Biochemist: The target is a serine aminopeptidase S33 domain-containing protein from Bacteroidota, and the sequence here may be only one domain of it. The binder is a nanobody, numbered sequentially along the chain.
Target sequence: MHKRKIWKWTKIILMLYGVIGIALYYLQDYFLFHPKPLPATHRFSIKGRFHEIFIPFSKTDTIHILRFLPDTGKSKGAVLYFHGNKENVERYAGFAHAFTSRGYEVWMPDYPGFGKSTGDRDEKKLYSQAWQVYKLLTNSFSADSVLVYGKSFGTGFAAYISSGNRCRYLILETPYYSIPALFSHYAPIYPAGYMSNYQLPLYKYLSDVHVPVAILHGTDDGVIPFSQAKKLESLLKPGDRFIRIEGGTHHNLAGYAQYADLVKSVCP
Starting nanobody: QVQLQESGGGLVQAGGSLRLSCAASGSTSSIEQMGWYRQAPGKQREFVAISVGDLILYAGSVKGRFTISRDNAKNTVYLQMNSLEPEDTAVYYCNVRIDKKLYWGQGTQVTVSA

This is the structural model for those sequences.
């Protein structure tokens, strides 16, 4: 009786582990990306001055960039802003004001399949597109007048760009340690290193960053646990900043004084 | 349908100049964005110049030597290339956005001899 019950439950548990594992493996990109494609004719309802820039990347792929202009005058410099994994650049457009109000323009590209950007997504293409936008920006602005900014998903590309290239400052808002580390937080019984389609080893890129760095993370972040950013703290150099925001969430850090103080200090 | 016709390429000595033209036909709509790209043998296509609104961008390797411009009456985009170097040898492509769509020219060869 006990041996047959144990054997029956053992088979059920192994089957559930296998079925859930297969589902996670094939559905992971659905959890990682929440794009909202936009037709090329879409009109943005955004306050302030902006331009749309379309960069042909390949025969099938076009990078759409929103260029947010300073509130007044000529640009003092530029912010290369890699946004999060949701919808498109329109969702994040409001965050440009922190920089444009200080005389900096903001370039915010959309990932393939987000907004007006086209093409299939893969990690190598994402790096290549990020690098191409950086090269375009720094051919027009001195690298010493460029800030590289990452939010959430975008922190991996911001760190990647800054690990191999000059800029004035790297800002990482709500970073992950790596995608497998984040995967393991949500699914600890699975071998995330082997299962993850995306690696985005931010910790690896950050260890090679020689420019000044600031990390911001809220203690109450329910999307990317604070512990992810905490693991990165030991990789920071003397003079870099680790900004712990007590009670901050994944979505509200821009409302805190510490955020405004950082932006003021790097955008004089 | 919009078609782009590039012209003005050829062979030139180092230090010389060329003016590339890109004429758009098949639409009465204004050009929203214009640009020039180039592809050297064995290399990937690279950005040379872009103009959108009041923004004009140049690749660092050509800044100060090349000038993008347009003639609205002729619906034509230009690239003035001065102080040419052998490294500028490539097939040059114009790219324009008209009626929310991107169009490519056929390419024109530019060869700069030492």
């Amino acid at each position: 009786m006990h041996k047959r019950k144990i054997w029956k439950w053992t088979k059920i548990i192994l089957m559930l582990y296998g079925v859930i594992g297969i589902a996670l493996y094939y559905l992971q990109d659905y959890f990682l990306f929440h794009p909202k494609p936009l037709p090329a004719t879409h009109r943005f309802s955004i306050k302030g001055r902006f331009h749309e820039i379309f960069i042909p990347f390949s025969k099938t792929d076009t990078i759409h960039i929103l260029r947010f202009l300073p509130d007044t005058g000529k640009s003092k410099g530029a912010v290369l802003y890699f946004h999060g994994n949701k919808e498109n650049v329109e969702r994040y457009a409001g965050f440009a004001h922190a920089f444009t109000s200080r005389g900096y323009e903001v370039w915010m590209p959309d990932y393939p399949g987000f907004g007006k950007s086209t093409g299939d997504r893969d990690e190598k293409k994402l790096y290549s597109q990020a690098w191409q936008v950086y090269k375009l920006l720094t051919n027009s602005f001195s690298a010493d007048s460029v800030l590289v900014y990452g939010k959430s998903f975008g922190t991996g590309f911001a760190a990647y760009i800054s690990s191999g290239n000059r800029c004035r400052y790297l800002i990482l808002e709500t970073p992950y340690y790596s995608i497998p580390a984040l995967f393991s937080h949500y699914a600890p019984i699975y071998p995330a290193g082997y299962m993850s389609n995306y690696q985005l080893p931010l910790y690896k890129y950050l260890s090679d960053v020689h420019v000044p760095v600031a990390i911001l993370h809220g203690t109450d972040d329910g999307v990317i646990p604070f512990s992810q950013a905490k693991k990165l703290e030991s990789l920071l150099k003397p003079g870099d900043r680790f900004i712990r925001i007590e009670g901050g969430t994944h979505h509200n850090l821009a409302g805190y004084a510490q955020y405004a103080d950082l932006v003021k200090s790097v955008c004089p | 349908q919009v078609q782009l016709q590039e012209s003005g390429g050829g062979l030139v000595q180092a230090g010389g100049s060329l003016r590339l033209s890109c004429a758009a036909s098949g639409s009465t709509s204004s050009i929203e964005q214009m640009g020039w790209y180039r592809q050297a043998p064995g290399k990937q296509r690279e950005f040379v110049a872009i103009s959108v609104g009041d923004l004009i961008l140049y690749a660092g390797s050509v800044k100060g030597r090349f000038t993008i411009s347009r003639d609205n009456a002729k619906n034509t985009v230009y690239l003035q290339m001065n102080s040419l170097e052998p490294e500028d040898t490539a097939v040059y492509y114009c790219n324009v956005r008209i009626d929310k769509k991107l169009y490519w020219g056929q390419g024109t060869q530019v060869t700069v001899s030492a």
Which part of the target does the nanobody face?

Structural biologist: Mostly a strand running from the target's His51 to Pro56, flanked by Arg67 on another strand, a loop at Ala40 and Thr41, and a helix carrying Leu136 and Asn139. So the surface mixes greasy patches with charged and polar spots. The binder covers it with CDR2, CDR3 and some framework: its Tyr37 and Trp104 rest on the target's Pro56, and its Phe47 on Leu136. Poses and outcomes alike come from computer-predicted structures judged at the interface; nothing here is measured.

Biochemist: The first trial combines three mutations: D54N and L55S in CDR2, and R97G in CDR3. How do they alter the way the binder recognises the target?

Structural biologist: Recognition is predicted to worsen, by a large margin, so the starting design remains the current lead. There, the binder's Leu55 sits against the target's Ile53 and Arg67, Arg97 lies on Phe54, and Asp54 has only slight contact with His51 and Arg67. With all three changed, the model can't place the binder reliably, so the new contacts can't be read. Losing two large side chains at once may be part of it, but the trial can't say which mutation matters most.

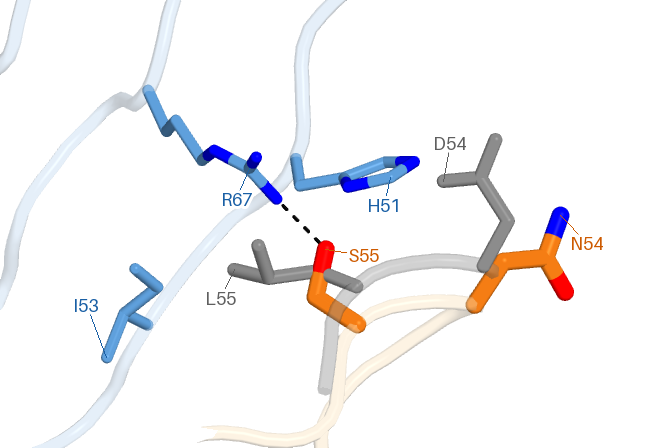
Close-up of L55S and D54N with the target's His51, Ile53 and Arg67; the old side chains are gray, the new ones orange and the target's residues blue. Dashes in these pictures mark polar contacts in a single prediction; the text goes by what most predictions agree on, which may be fewer bonds.

Biochemist: Next is L57H, also in CDR2. Would it help or hurt the interaction with the target?

Structural biologist: Hurt, according to the prediction, and plainly so; the current lead stays. Leu57 packs against Leu136 on the target's helix. His57 still reaches Leu136 and adds contact with Asn139, so the count of neighbours doesn't explain the loss. A likely reason is that histidine is more polar than leucine, and so a poorer partner for greasy Leu136.

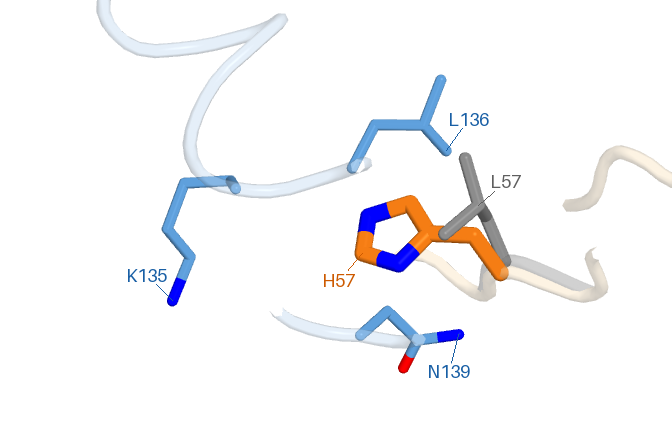
Close-up of L57H with the target's Lys135, Leu136 and Asn139, the old binder laid onto the new pose.

Biochemist: L55I keeps a greasy side chain of the same size in CDR2. Could it cost the binder some of its grip on the target?

Structural biologist: Yes, the grip is predicted to loosen, and by a lot, so L55I is not carried forward. Leu55 touches both Ile53 and Arg67 of the target, while Ile55 keeps Arg67 but loses Ile53. Isoleucine has the same number of atoms in a different shape, so the fit at this spot probably matters as well as the greasiness.

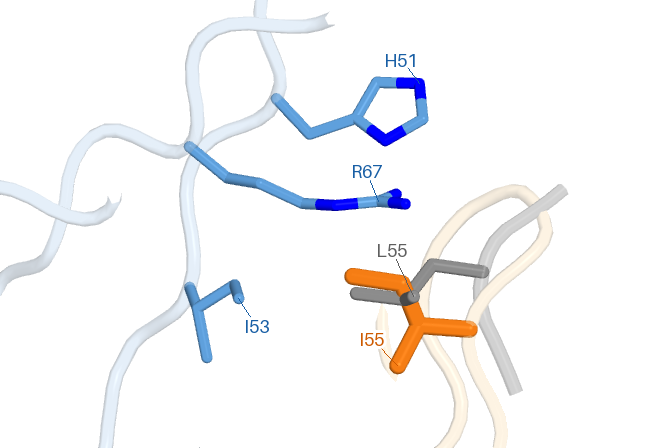
Close-up of L55I with the target's His51, Ile53 and Arg67.

Biochemist: I50S swaps a large greasy residue in CDR2 for a small polar one. Does this variant hold on to the target more tightly?

Structural biologist: Seemingly not; its predicted grip loosens greatly, and the current lead stays. Ile50 has only glancing contact with the target's Ile55 and Leu136, yet with Ser50 the model finds no dependable pose. Such slight contact doesn't account for so large a drop. Perhaps the greasy bulk matters within the binder itself, but the contacts can't show that.

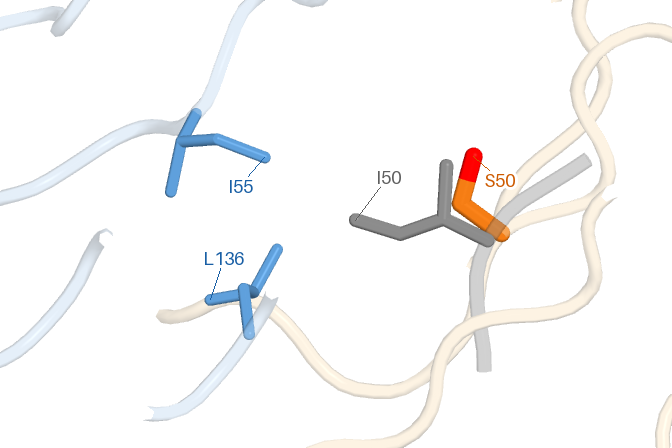
Close-up of I50S with the target's Ile55 and Leu136.

Biochemist: L102S makes a similar swap in CDR3. How does it alter the way the binder recognises the target?

Structural biologist: Recognition is predicted to be about the same, so the current lead stays in place. Leu102 lies against the target's Phe54 and Thr62, and Ser102 makes no lasting contact. Elsewhere, the binder's Val52 now meets Ile53, and its Lys100 forms a salt bridge with Glu52. Those gains may offset what is lost at 102.

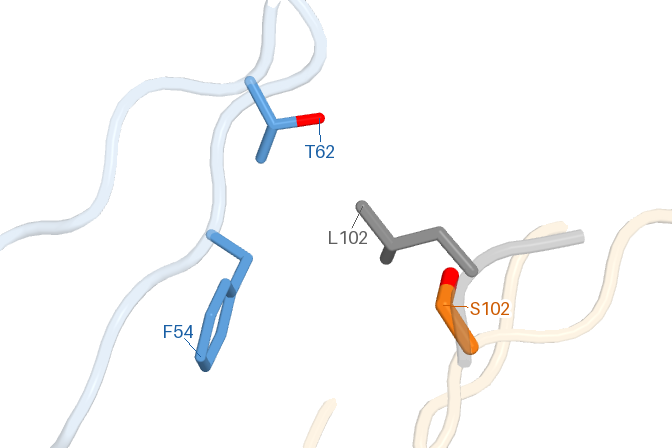
Close-up of L102S with the target's Phe54 and Thr62.

Biochemist: I56K puts a positive charge in CDR2. Would it help or hurt the interaction with the target?

Structural biologist: Help, the prediction says, and I56K becomes the current lead. Ile56 has no lasting contact with the target, and Lys56 only grazes Asn139 and Ser140. Val52 of the binder also comes to rest on the target's His51. These are small changes, and they don't fully explain the gain. One plausible factor is that a charged side chain is more at ease than a greasy one where little of the target covers it.

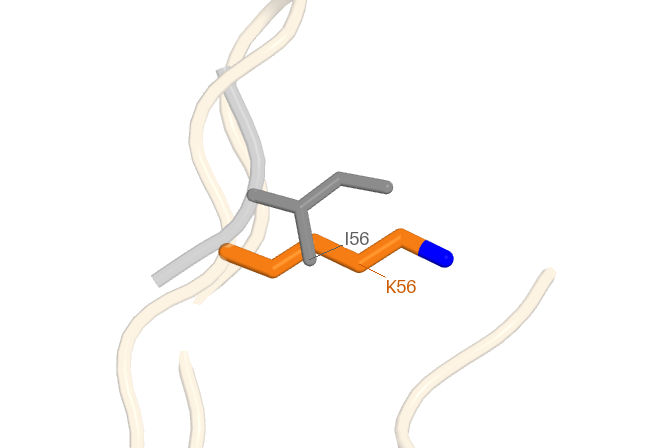
Close-up of I56K, where no target residue is close enough to be drawn.

Biochemist: On that new lead, K100S removes a positive charge from CDR3. Could it cost the binder some of its grip on the target?

Structural biologist: No, the predicted grip stays about as before, and the current lead is kept. Lys100 lies on the target's Thr41 but close to Arg43, which is also positive. Ser100 sits on Ala40 and Thr41, and its side chain hydrogen-bonds to the backbone of Ala40. Meanwhile the binder's Arg97 loses its salt bridge with Glu52. Relief from the like charges and the new hydrogen bond may roughly balance that loss.

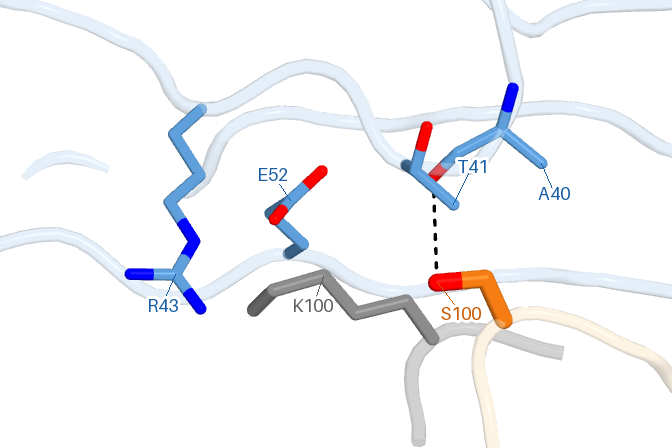
Close-up of K100S with the target's Ala40, Thr41, Arg43 and Glu52.

Biochemist: Now three mutations together: Y58F and A59L in CDR2, and L102F in CDR3. Does this variant hold on to the target more tightly?

Structural biologist: Seemingly not; its grip is predicted to loosen, and the current lead stays. Phe58 keeps the hydrogen bond that Tyr58 makes through its backbone to the target's Asn139, and Phe102 still lies on Phe54, as Leu102 does. Leu59 loses the faint contact Ala59 has with Asn139. Lys100 also moves against Arg43, an unfavourable pairing of like charges that may contribute. The trial doesn't separate the three mutations.

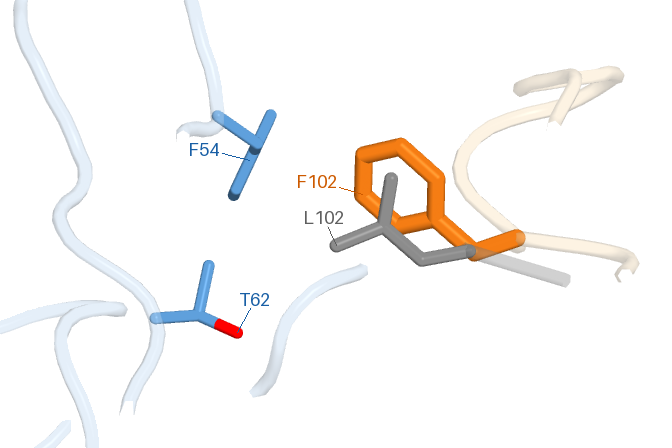
Close-up of L102F with the target's Phe54 and Thr62.

Biochemist: V52T keeps the size in CDR2 but adds a hydroxyl. How does it alter the way the binder recognises the target?

Structural biologist: Recognition is predicted to worsen, so V52T is dropped. Val52 rests on the target's His51. Thr52 shifts to Ile53, and its side chain hydrogen-bonds to the backbone of Glu52. Arg97 loses its salt bridge with Glu52, but K100S lost that too without a predicted penalty, so it's a weak explanation. Threonine's greater polarity may suit this spot less well, though the contacts don't settle it.

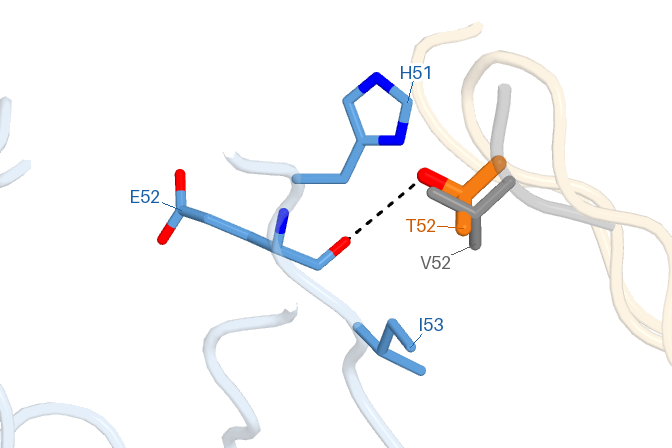
Close-up of V52T with the target's His51, Glu52 and Ile53.

Biochemist: G53H gives CDR2 a ring where glycine has no side chain. Would it help or hurt the interaction with the target?

Structural biologist: Help, by the prediction, and the variant with G53H is now the current lead. Gly53 merely brushes the target's His51, whereas His53 packs against it. Val52 gives up its own contact with His51 in exchange. The likely benefit is the added aromatic surface, which gives His51 a broader partner.

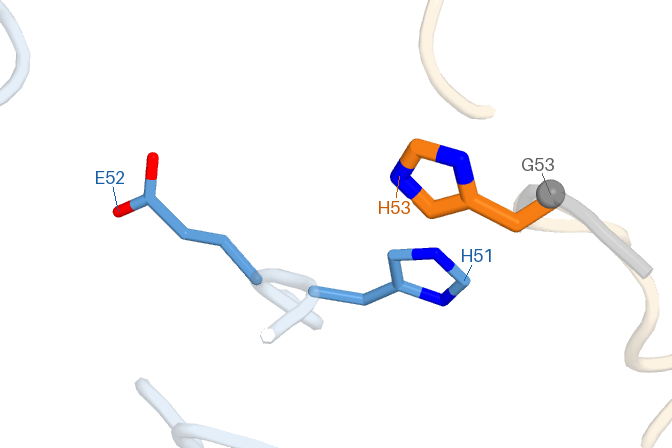
Close-up of G53H with the target's His51 and Glu52.

Biochemist: D54L trades a negative charge in CDR2 for a greasy side chain. Could it cost the binder some of its grip on the target?

Structural biologist: Yes, the grip is expected to loosen, and by a large amount; the current lead stands. In that lead, Asp54 forms a salt bridge with the target's Arg67. Leu54 has no lasting contact at all. Leucine carries no charge to answer the arginine, which probably explains much of the drop.

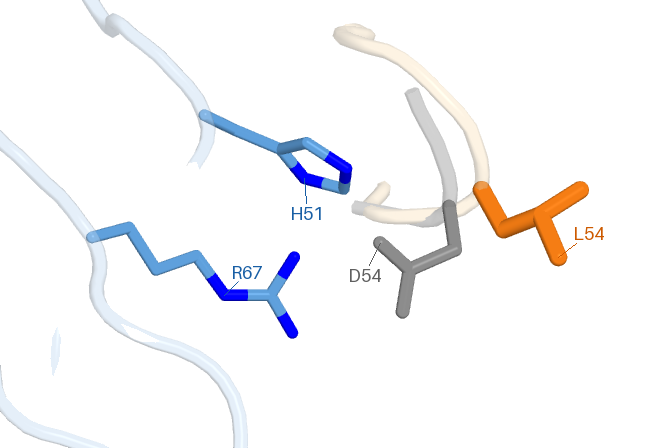
Close-up of D54L with the target's His51 and Arg67.

Biochemist: Another three together: I50V and L55Q in CDR2, with R97S in CDR3. Does this variant hold on to the target more tightly?

Structural biologist: Seemingly not; its modelled grip is far looser, and the current lead stays. In the lead, Leu55 packs on the target's Arg67 and Trp107. Arg97 lies on Phe54 and hydrogen-bonds to the backbone of Ala40, though it sits near positive Lys116. Ile50 is only in slight touch with Phe54 and Ile55. The variant has no trustworthy pose, so its contacts are unknown. Less greasy surface at 55 may play a part, but the blame can't be divided.

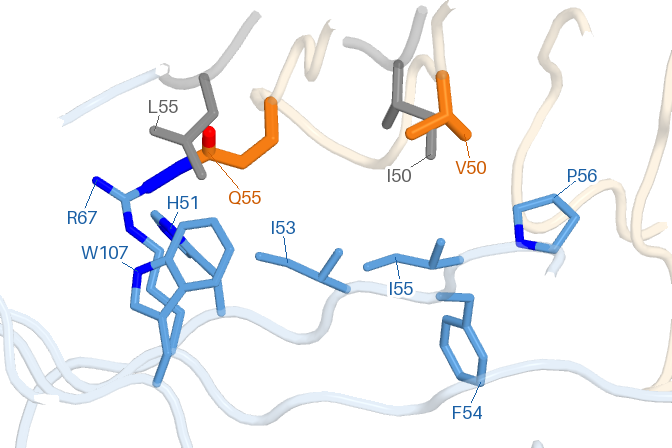
Close-up of L55Q and I50V with target residues including Ile53, Phe54, Arg67 and Trp107.

Biochemist: Q33W places a large aromatic residue in CDR1. How does it alter the way the binder recognises the target?

Structural biologist: Recognition is predicted to worsen greatly, and Q33W is not kept. Gln33 lies on the target's Phe54, and its side chain hydrogen-bonds to that residue's backbone. With Trp33, the model no longer settles on a believable pose. Tryptophan is much bulkier than glutamine, so it may simply not fit here.

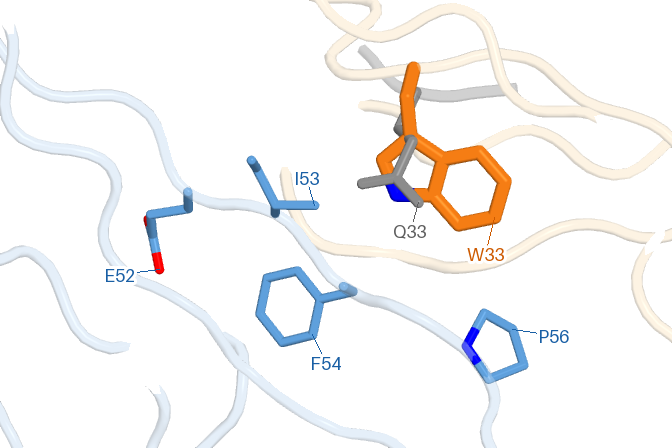
Close-up of Q33W with the target's Glu52, Ile53, Phe54 and Pro56.

Biochemist: This trial joins M34A in CDR1 with R97L and K100S in CDR3. Would the set help or hurt the interaction with the target?

Structural biologist: Help, as predicted, and the triple variant becomes the current lead. Leu97 keeps the packing on the target's Phe54 but gives up Arg97's hydrogen bond to the backbone of Ala40. Ser100 rests on Ala40 and Thr41. Position 34 has no lasting contact before or after. Two positive charges leave the neighbourhood of Lys116 and Arg43, and less repulsion may be the reason. K100S made little difference in its earlier trial, on an earlier lead, but nothing here isolates R97L or M34A.

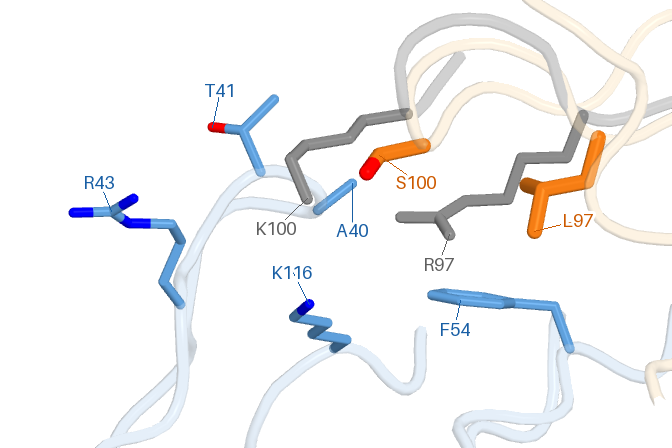
Close-up of K100S and R97L with the target's Ala40, Thr41, Arg43, Phe54 and Lys116.

Biochemist: Which design is the overall best, then?

Structural biologist: That last one. It carries I56K, G53H, M34A, R97L and K100S, and is predicted to be far better than the start, with a confidently modelled interface.
Best design: QVQLQESGGGLVQAGGSLRLSCAASGSTSSIEQAGWYRQAPGKQREFVAISVHDLKLYAGSVKGRFTISRDNAKNTVYLQMNSLEPEDTAVYYCNVLIDSKLYWGQGTQVTVSA

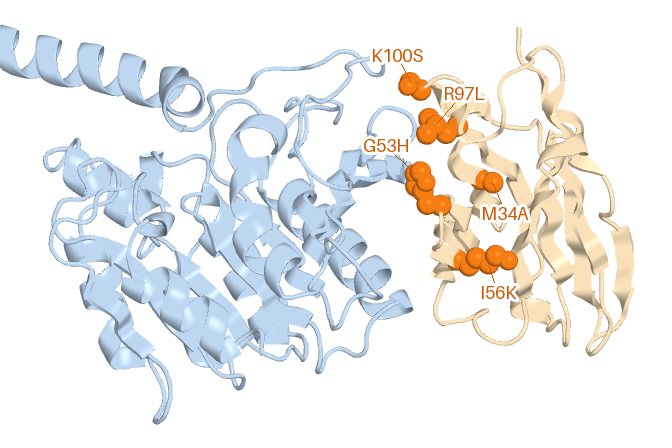
The whole final complex, target pale blue and binder pale orange, with the side chains that differ from the start as orange spheres.

Biochemist: What does this target want from a binder?

Structural biologist: The predictions favor a CDR2 that matches the surface piece by piece. Leucine suits 55, against Arg67 and Trp107; even isoleucine falls far short, and serine and glutamine appear only in combinations that fail. Leucine also suits 57, facing Leu136, better than histidine does. Position 54 wants a negative charge for Arg67, and 53 gains from a histidine against His51. Valine is preferred to threonine at 52, and isoleucine to serine at 50. Lysine is favored at 56, for reasons the contacts leave open.

Biochemist: And outside CDR2?

Structural biologist: Keep glutamine at 33, where its side chain reaches the backbone of Phe54 and tryptophan does badly. In CDR3, a greasy residue at 97 against Phe54 and a small polar one at 100 beside Ala40 and Thr41 look favorable, though that gain is shared with M34A. Position 102 seems more forgiving, since serine there changes little. Tyr37, Phe47 and Trp104 also touch the target, but no trial varies them. The things to avoid are greasy residues opposite Arg67, polar ones opposite Leu136, and, more tentatively, positive charges near Arg43 and Lys116.